User: D40 stands out on this target, an acyl-CoA thioesterase from the Terrabacteria group. It is an acidic residue on a helix, beside a strand (I56 to V60) and a greasy loop (L63 to F65). The binder is a nanobody, numbered sequentially along the chain. Here are the sequences.
Target: MEMEKRKVSDSIVETVHMVRPQHLNASDRLFGGALMQWIDEVAGMVAKRHTRRNVITASVDSLSFLRGAYVKDTVVIIGKVTYVGNTSMEVKVDTYVEALSGERTPINHAYFTMVALDKNDRPVRVPRLELETEEEKEEWDKGEKRRELRMMRKEEGL
Starting nanobody: EVQLQASGGGFVQPGGSLRLSCAASGYAFFYIVRGWFRQAPGKEREFVSAIYSGSSGNTYYADSVKGRFTISRDNSKNTVYLQMNSLRAEDTATYYCAPSNNVLEYDDPDAYDYWGQGTQVTVSS

The two are predicted to dock like this:
Amino acid sequence: MEMEKRKVSDSIVETVHMVRPQHLNASDRLFGGALMQWIDEVAGMVAKRHTRRNVITASVDSLSFLRGAYVKDTVVIIGKVTYVGNTSMEVKVDTYVEALSGERTPINHAYFTMVALDKNDRPVRVPRLELETEEEKEEWDKGEKRRELRMMRKEEGL
Amino acid sequence: EVQLQASGGGFVQPGGSLRLSCAASGYAFFYIVRGWFRQAPGKEREFVSAIYSGSSGNTYYADSVKGRFTISRDNSKNTVYLQMNSLRAEDTATYYCAPSNNVLEYDDPDAYDYWGQGTQVTVSS
Repeated sequence: MEMEKRKVSDSIVETVHMVRPQHLNASDRLFGGALMQWIDEVAGMVAKRHTRRNVITASVDSLSFLRGAYVKDTVVIIGKVTYVGNTSMEVKVDTYVEALSGERTPINHAYFTMVALDKNDRPVRVPRLELETEEEKEEWDKGEKRRELRMMRKEEGL
Repeated sequence: EVQLQASGGGFVQPGGSLRLSCAASGYAFFYIVRGWFRQAPGKEREFVSAIYSGSSGNTYYADSVKGRFTISRDNSKNTVYLQMNSLRAEDTATYYCAPSNNVLEYDDPDAYDYWGQGTQVTVSS
């Protein structure tokens, strides 16, 4: 049997949140704890859609906090699989503030390494990723490089 | 720049309680794990507790503190707390908090990126 493949588009997740007073830190900005919970939830949903398995977050890297979000802002969070290893996958999660015009200004980029689990909580092989666009091929190449860097840091004890 | 401020240490009698705080500023909110470690003089730094700030909210404890210590997070203050109950003399140490984005190795001090000054906890009659 050939190995199962899934398109990037088959697992894309988009969520939308309104920033409310309970989400604000002492500086009246959306606090990182709330944002990280929303971002992690999207990463998990993407990984579950790609694998149809329980998943765990193994690591998070390449976080960029470009600007703040404030009360009544509409926050849009979009997740996509960018690379797959054997039992792992990389999920890019992009966060935006969306204006009434529909214009989106990026506020965060994050890369999650997710691992799929079988019913015994052991890592299980994930479906391969079918790349359809040049952007997806570029993201794959960059994802492979990011994985190589993570493995180098682990070997050095960093 | 990540800045972590551990506080709440002090002198306490055996059986007493303390609550430690780990307040974060700067880029600390980019980290999904916050961990507590402790170090007694002449000993290696050892894992105490960690909290995963993602959707699962998982908490982790060293066996030596299970049932006595509770880790929690105040999302609005970007602060992690360690409630220490039923304190014993062997809990005497400097307590450190640190952040990590390496979720699977939450109990490995090498997985943590930055360390603050720590806060002293002394349990003595």
How does the nanobody meet D40, and where do your answers come from?

Advisor: In the starting model, Y52 and S55 in CDR2 both hydrogen-bond to D40, and I32 in CDR1 packs against it. F29 and F30 cover the greasy loop, while N101, V103 and L104 in CDR3 line up along the strand. All of this, structures and binding effects alike, comes from computed predictions, not laboratory tests. I call the running best the template and compare each mutant with it.

User: Start with G54 in CDR2, which only grazes the target's Q37 and D40. Does G54M confer improved recognition of the target?

Advisor: No, predicted recognition worsens, and by a large margin, so the template stays. The model finds no placement for M54 that it trusts, so there are no new contacts to read. My inference is that this spot has little room for a long side chain where glycine had none.

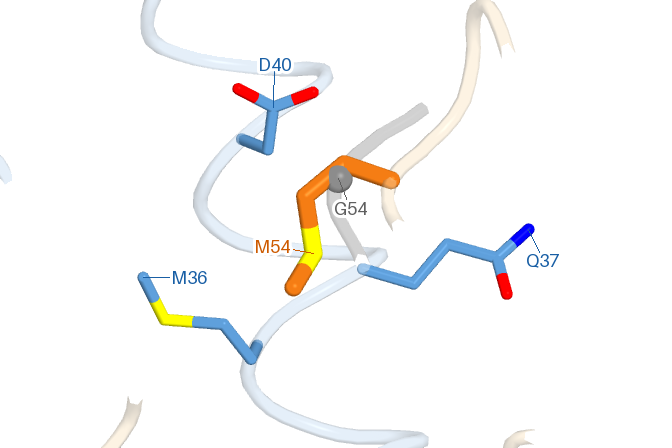
The G54M swap near target residues M36, Q37 and D40, with the old side chain in gray, the new one in orange and the target in blue. Here and below, any dashes link polar atoms that lie close in one sampled model; a bond that most other predictions lack is treated as absent in the text.

User: D110, in CDR3, lies loosely near the target's G157. Would you expect D110S to destabilise the complex?

Advisor: No, predicted stability stays about the same, and the template is unchanged. S110 keeps the same loose approach to G157. With so slight a contact, losing the negative charge probably matters little.

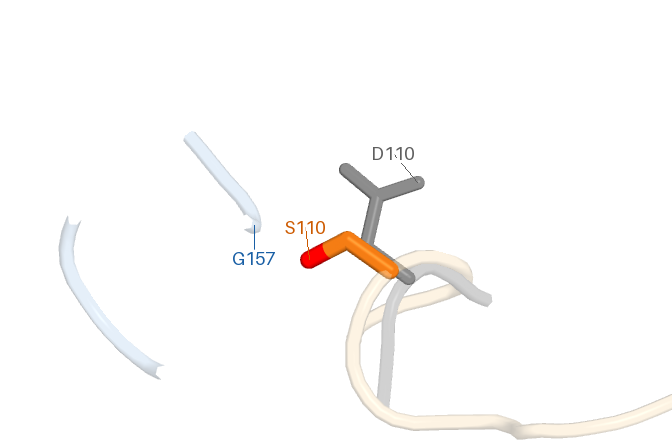
The D110S swap beside target residue G157.

User: I32 in CDR1 packs against the target's M36, D40 and V60. Give me a call on I32V: keep, cut, or indifferent?

Advisor: Indifferent; predicted binding is flat, and the template keeps I32. V32 still packs on M36 and V60 but no longer on D40, while the binder's F30 picks up the target's N108. Valine is slightly smaller but just as greasy, which probably explains the small effect.

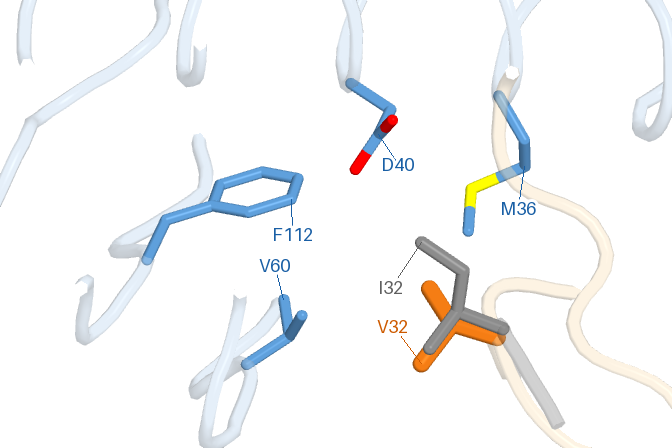
The I32V swap among target residues M36, D40, V60 and F112.

User: Back to G54, near Q37 and D40. Any binding benefit from G54H?

Advisor: None. It's a predicted liability, and a large one, so G54 stays in the template. Again the model offers no trustworthy pose. H54 differs from M54 in shape and polarity, so the likely shared problem is simply having a side chain here.

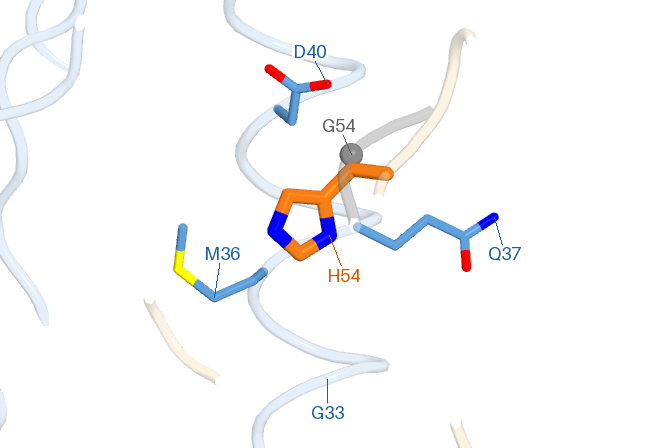
The G54H swap near target residues G33, M36, Q37 and D40.

User: Now four swaps together: S53T, S55N, N101F and D110V. S53 sits loosely by the target's G33 and Q37. S55 hydrogen-bonds to D40 through both backbone and side chain, and packs on E41. N101 pairs backbone to backbone with V60 and packs on it, and D110 is near G157. Is this variant a stronger binder?

Advisor: No, it's predicted to be a far weaker one, and the template stands. No reliable pose emerges, so the new contacts are unknown. Bulky F101 may fit poorly where N101 sat close to V60, but with four swaps at once the blame can't be assigned.

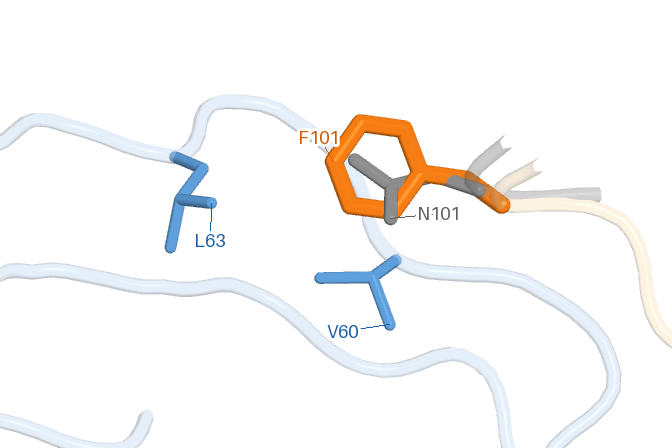
The N101F swap, one of four in this mutant, near target residues V60 and L63.

User: V103 in CDR3 packs on the target's T57 and A58 and pairs with A58 through the backbone. Does V103R confer improved recognition?

Advisor: No; predicted recognition is essentially unaffected, and the template keeps V103. R103 keeps the backbone pairing, packs on I56, and its side chain hydrogen-bonds to T57's backbone. Elsewhere, I32 gains S59, but N75 loses the target's F31 and L104 loses its backbone bond to A58. The gains and losses may roughly cancel.

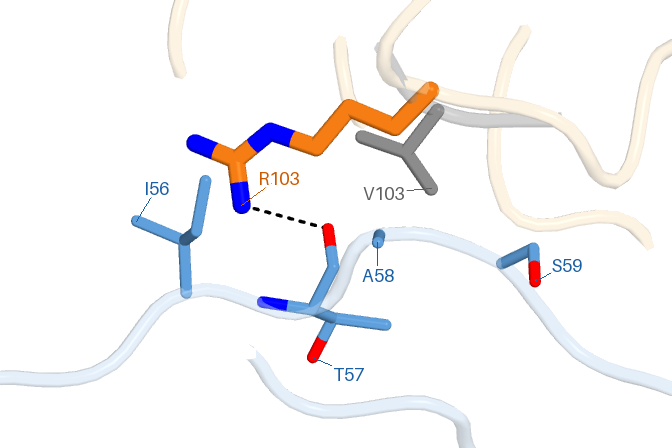
The V103R swap along target residues I56, T57, A58 and S59.

User: Next door, N102 hovers near the target's A58 and S59. Would you expect N102S to destabilise the complex?

Advisor: No, the complex is predicted to be about as stable as before, and the template doesn't change. S102 stays loosely near the same two residues. It is another small polar side chain, so a flat result makes sense.

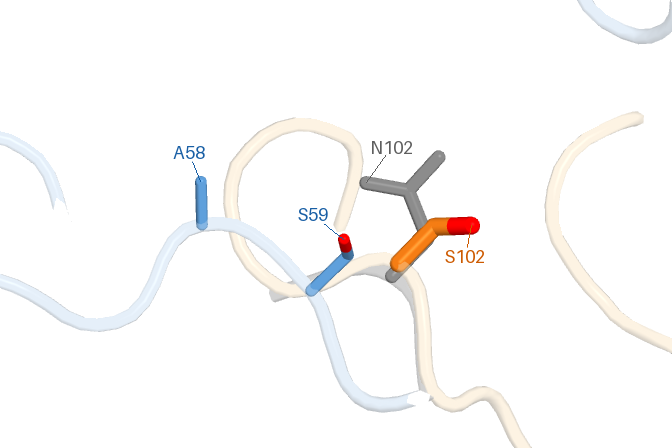
The N102S swap near target residues A58 and S59.

User: Another group: F30I, Y52S, S56D and V103H. F30 packs on the target's L63, S64 and F65. Y52 hydrogen-bonds to D40 and T57 and packs on both. V103 packs on T57 and A58 and pairs with A58, while S56 has no steady contact. Keep, cut, or indifferent?

Advisor: Cut; predicted binding is far worse, and the template stays. The model can't place this mutant with confidence. Y52S removes a large aromatic ring from the D40 and T57 contact, which could well hurt, but the four effects can't be separated.

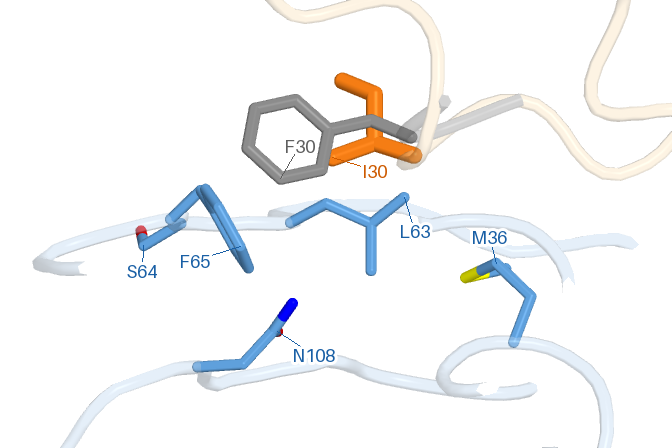
The F30I swap, one of four, laid onto the earlier design's pose near target residues M36, L63, S64, F65 and N108.

User: L104 in CDR3 packs on the target's A58 and pairs with its backbone. Any binding benefit from L104Y?

Advisor: None. It's a predicted liability, again a large one, so L104 remains in the template. No dependable pose comes back. Tyrosine is bulkier than leucine and carries a polar hydroxyl, so it may not fit against the strand.

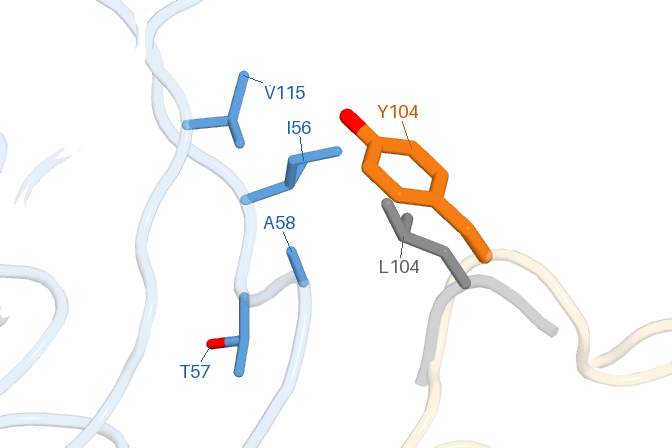
The L104Y swap near target residues I56, T57, A58 and V115.

User: Try F30M, Y31F, E105R and D110G together. F30 packs on the target's L63, S64 and F65. Y31 is loosely near L63, E105 near K154, and D110 near G157. Is this mutant a stronger binder?

Advisor: Yes, it is predicted to be stronger, and it becomes the new template with all four swaps. Yet the contacts look looser: M30 sits near M36, S62, S64, L66 and N108, F31 near M36, and R105 near L158, while G110 has no steady contact. These contacts don't explain the gain, and no single swap can claim it.

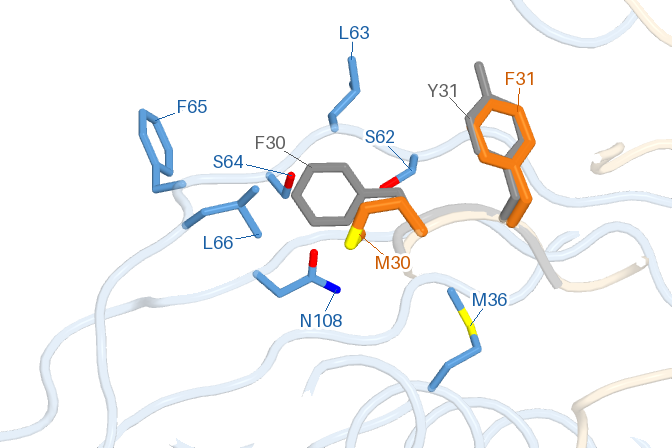
The F30M and Y31F swaps, two of four, near target residues M36, S62, L63, S64, F65, L66 and N108.

User: On this new template, V103 still packs on T57 and A58 and pairs with A58. Does V103R confer improved recognition here?

Advisor: No, predicted recognition worsens this time, so the template keeps V103. R103 holds only the backbone pairing with A58, and I32 trades D40 for S59. On the earlier template, R103 found a hydrogen bond to T57; here it gives up valine's packing with no such return, which may be why it falls behind.

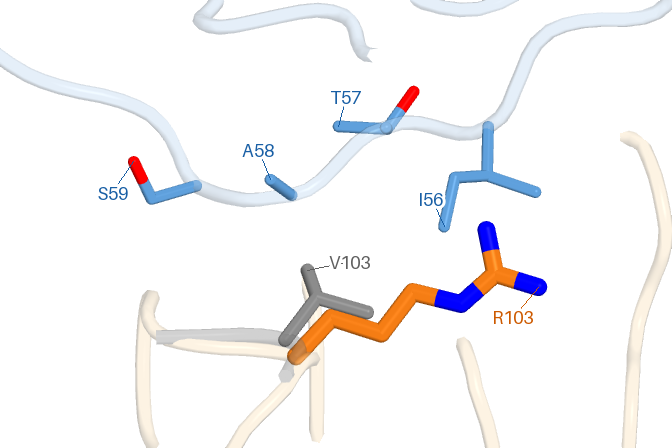
The V103R swap on the newer template, near target residues I56, T57, A58 and S59.

User: S53 in CDR2 now has only a loose approach to the target's Q37. Would you expect S53L to destabilise the complex?

Advisor: No, the complex is predicted to be stabilised, and L53 joins the template. The contact itself hardly changes, since L53 is also just loosely near Q37. The contacts give no clear reason for the gain.

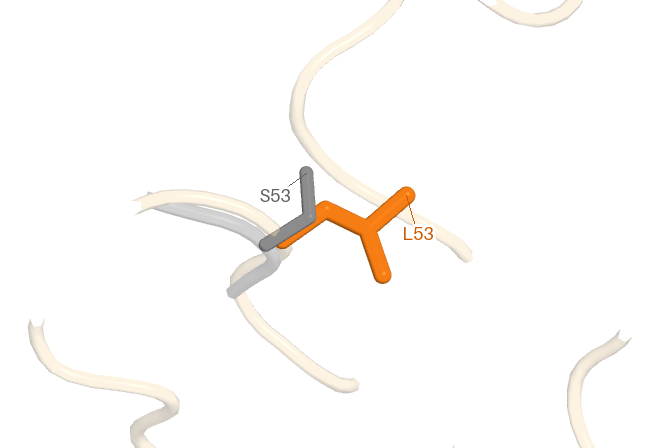
The S53L swap, with no target residue close enough to be drawn.

User: Y52 hydrogen-bonds to D40 and T57 and packs on both. Y52F would remove the hydroxyl but keep the ring. Keep, cut, or indifferent?

Advisor: Keep; predicted binding improves, and F52 enters the template. F52 still packs on D40 and T57 without the hydrogen bonds, and M30 now packs on L63. Perhaps the ring matters more here than the hydroxyl, which no longer has to be stripped of water.

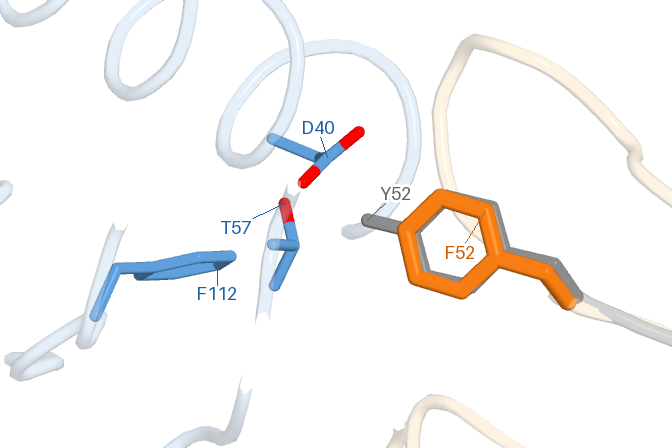
The Y52F swap near target residues D40, T57 and F112.

User: Four more from this template: F31I, F52S, L104V and R105T. The binder's F31 sits loosely by the target's M36 and L63. F52 packs on D40 and T57, and L104 packs on A58 and pairs with its backbone. R105 packs on G157 and its side chain hydrogen-bonds to G157's backbone. Any binding benefit?

Advisor: None. It's a predicted liability, and a large one, so the template is unchanged. The model has no trustworthy pose to offer. All four swaps shrink a side chain that faces the target, so lost contact is a plausible cause, though the share of each is unknown.

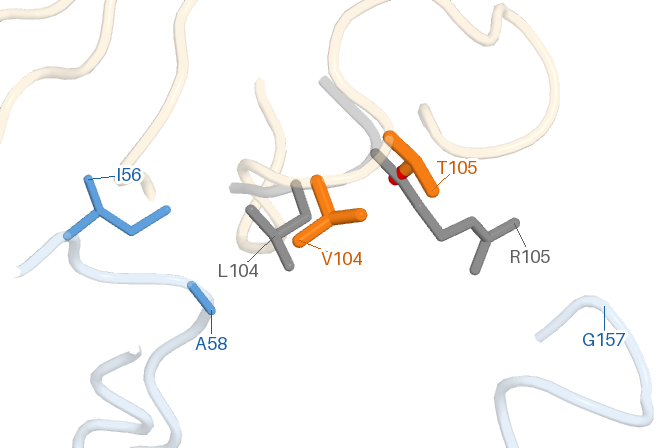
The L104V and R105T swaps, two of four, near target residues I56, A58 and G157.

User: N102 again, loosely near A58 and S59. Is the N102E variant a stronger binder?

Advisor: No, it's predicted to bind about as well, and the template keeps N102. E102 stays near A58 and S59 and also comes loosely near K154 and L158. Its charge is opposite to K154's, but the approach is probably too slight to count for much.

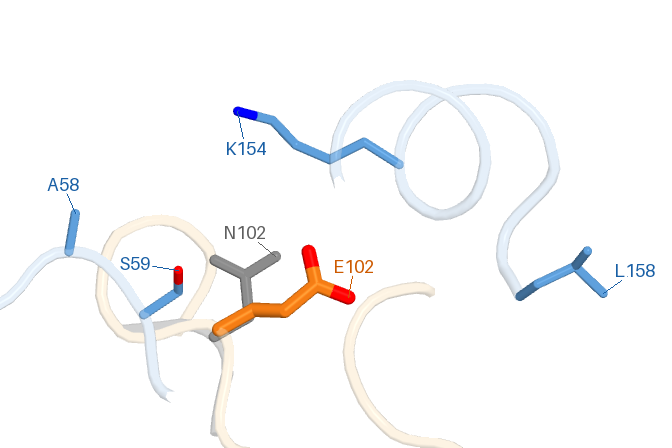
The N102E swap near target residues A58, S59, K154 and L158.

User: So which design comes out best overall?

Advisor: The template that took in Y52F. It carries F30M, Y31F, Y52F, S53L, E105R and D110G, and is predicted to bind far better than the starting nanobody.
Best design: EVQLQASGGGFVQPGGSLRLSCAASGYAFMFIVRGWFRQAPGKEREFVSAIFLGSSGNTYYADSVKGRFTISRDNSKNTVYLQMNSLRAEDTATYYCAPSNNVLRYDDPGAYDYWGQGTQVTVSS

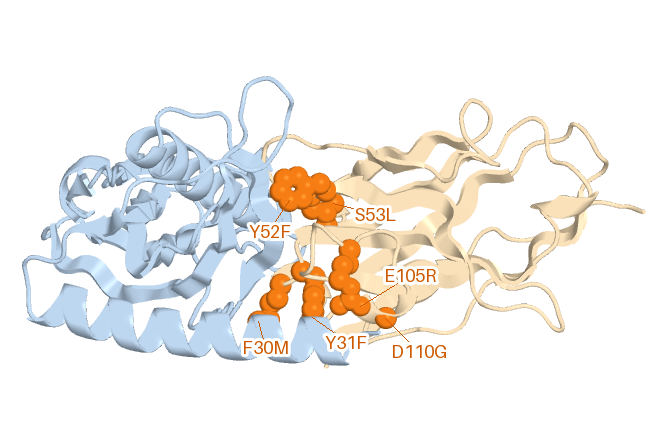
The whole complex, target in pale blue and nanobody in pale orange, with the side chains that differ from the start shown as orange spheres.

User: What does this target want from a binder?

Advisor: The predictions favor a greasy CDR1, with F29 and M30 on the target's loop at L63 and F65, and I32 or a similar side chain against M36 and V60. At 52 they favor an aromatic ring over D40 and T57, with F ahead of Y; serine there appears only in failed groups. S55 suits D40 with its hydrogen bonds, though it was never tested alone.

Along the strand, N101 and L104 pair with V60 and A58. Avoid tyrosine at 104, and prefer valine at 103, where arginine is flat at best. R105 reaches G157 and D113 forms a salt bridge with R153, but neither has been isolated.

Keep G54 bare, since both side chains tried there fail badly. L53 helps for reasons the contacts don't show. Position 102 tolerates small or acidic polar residues, and 110 accepts serine, so neither looks like a place to seek large gains.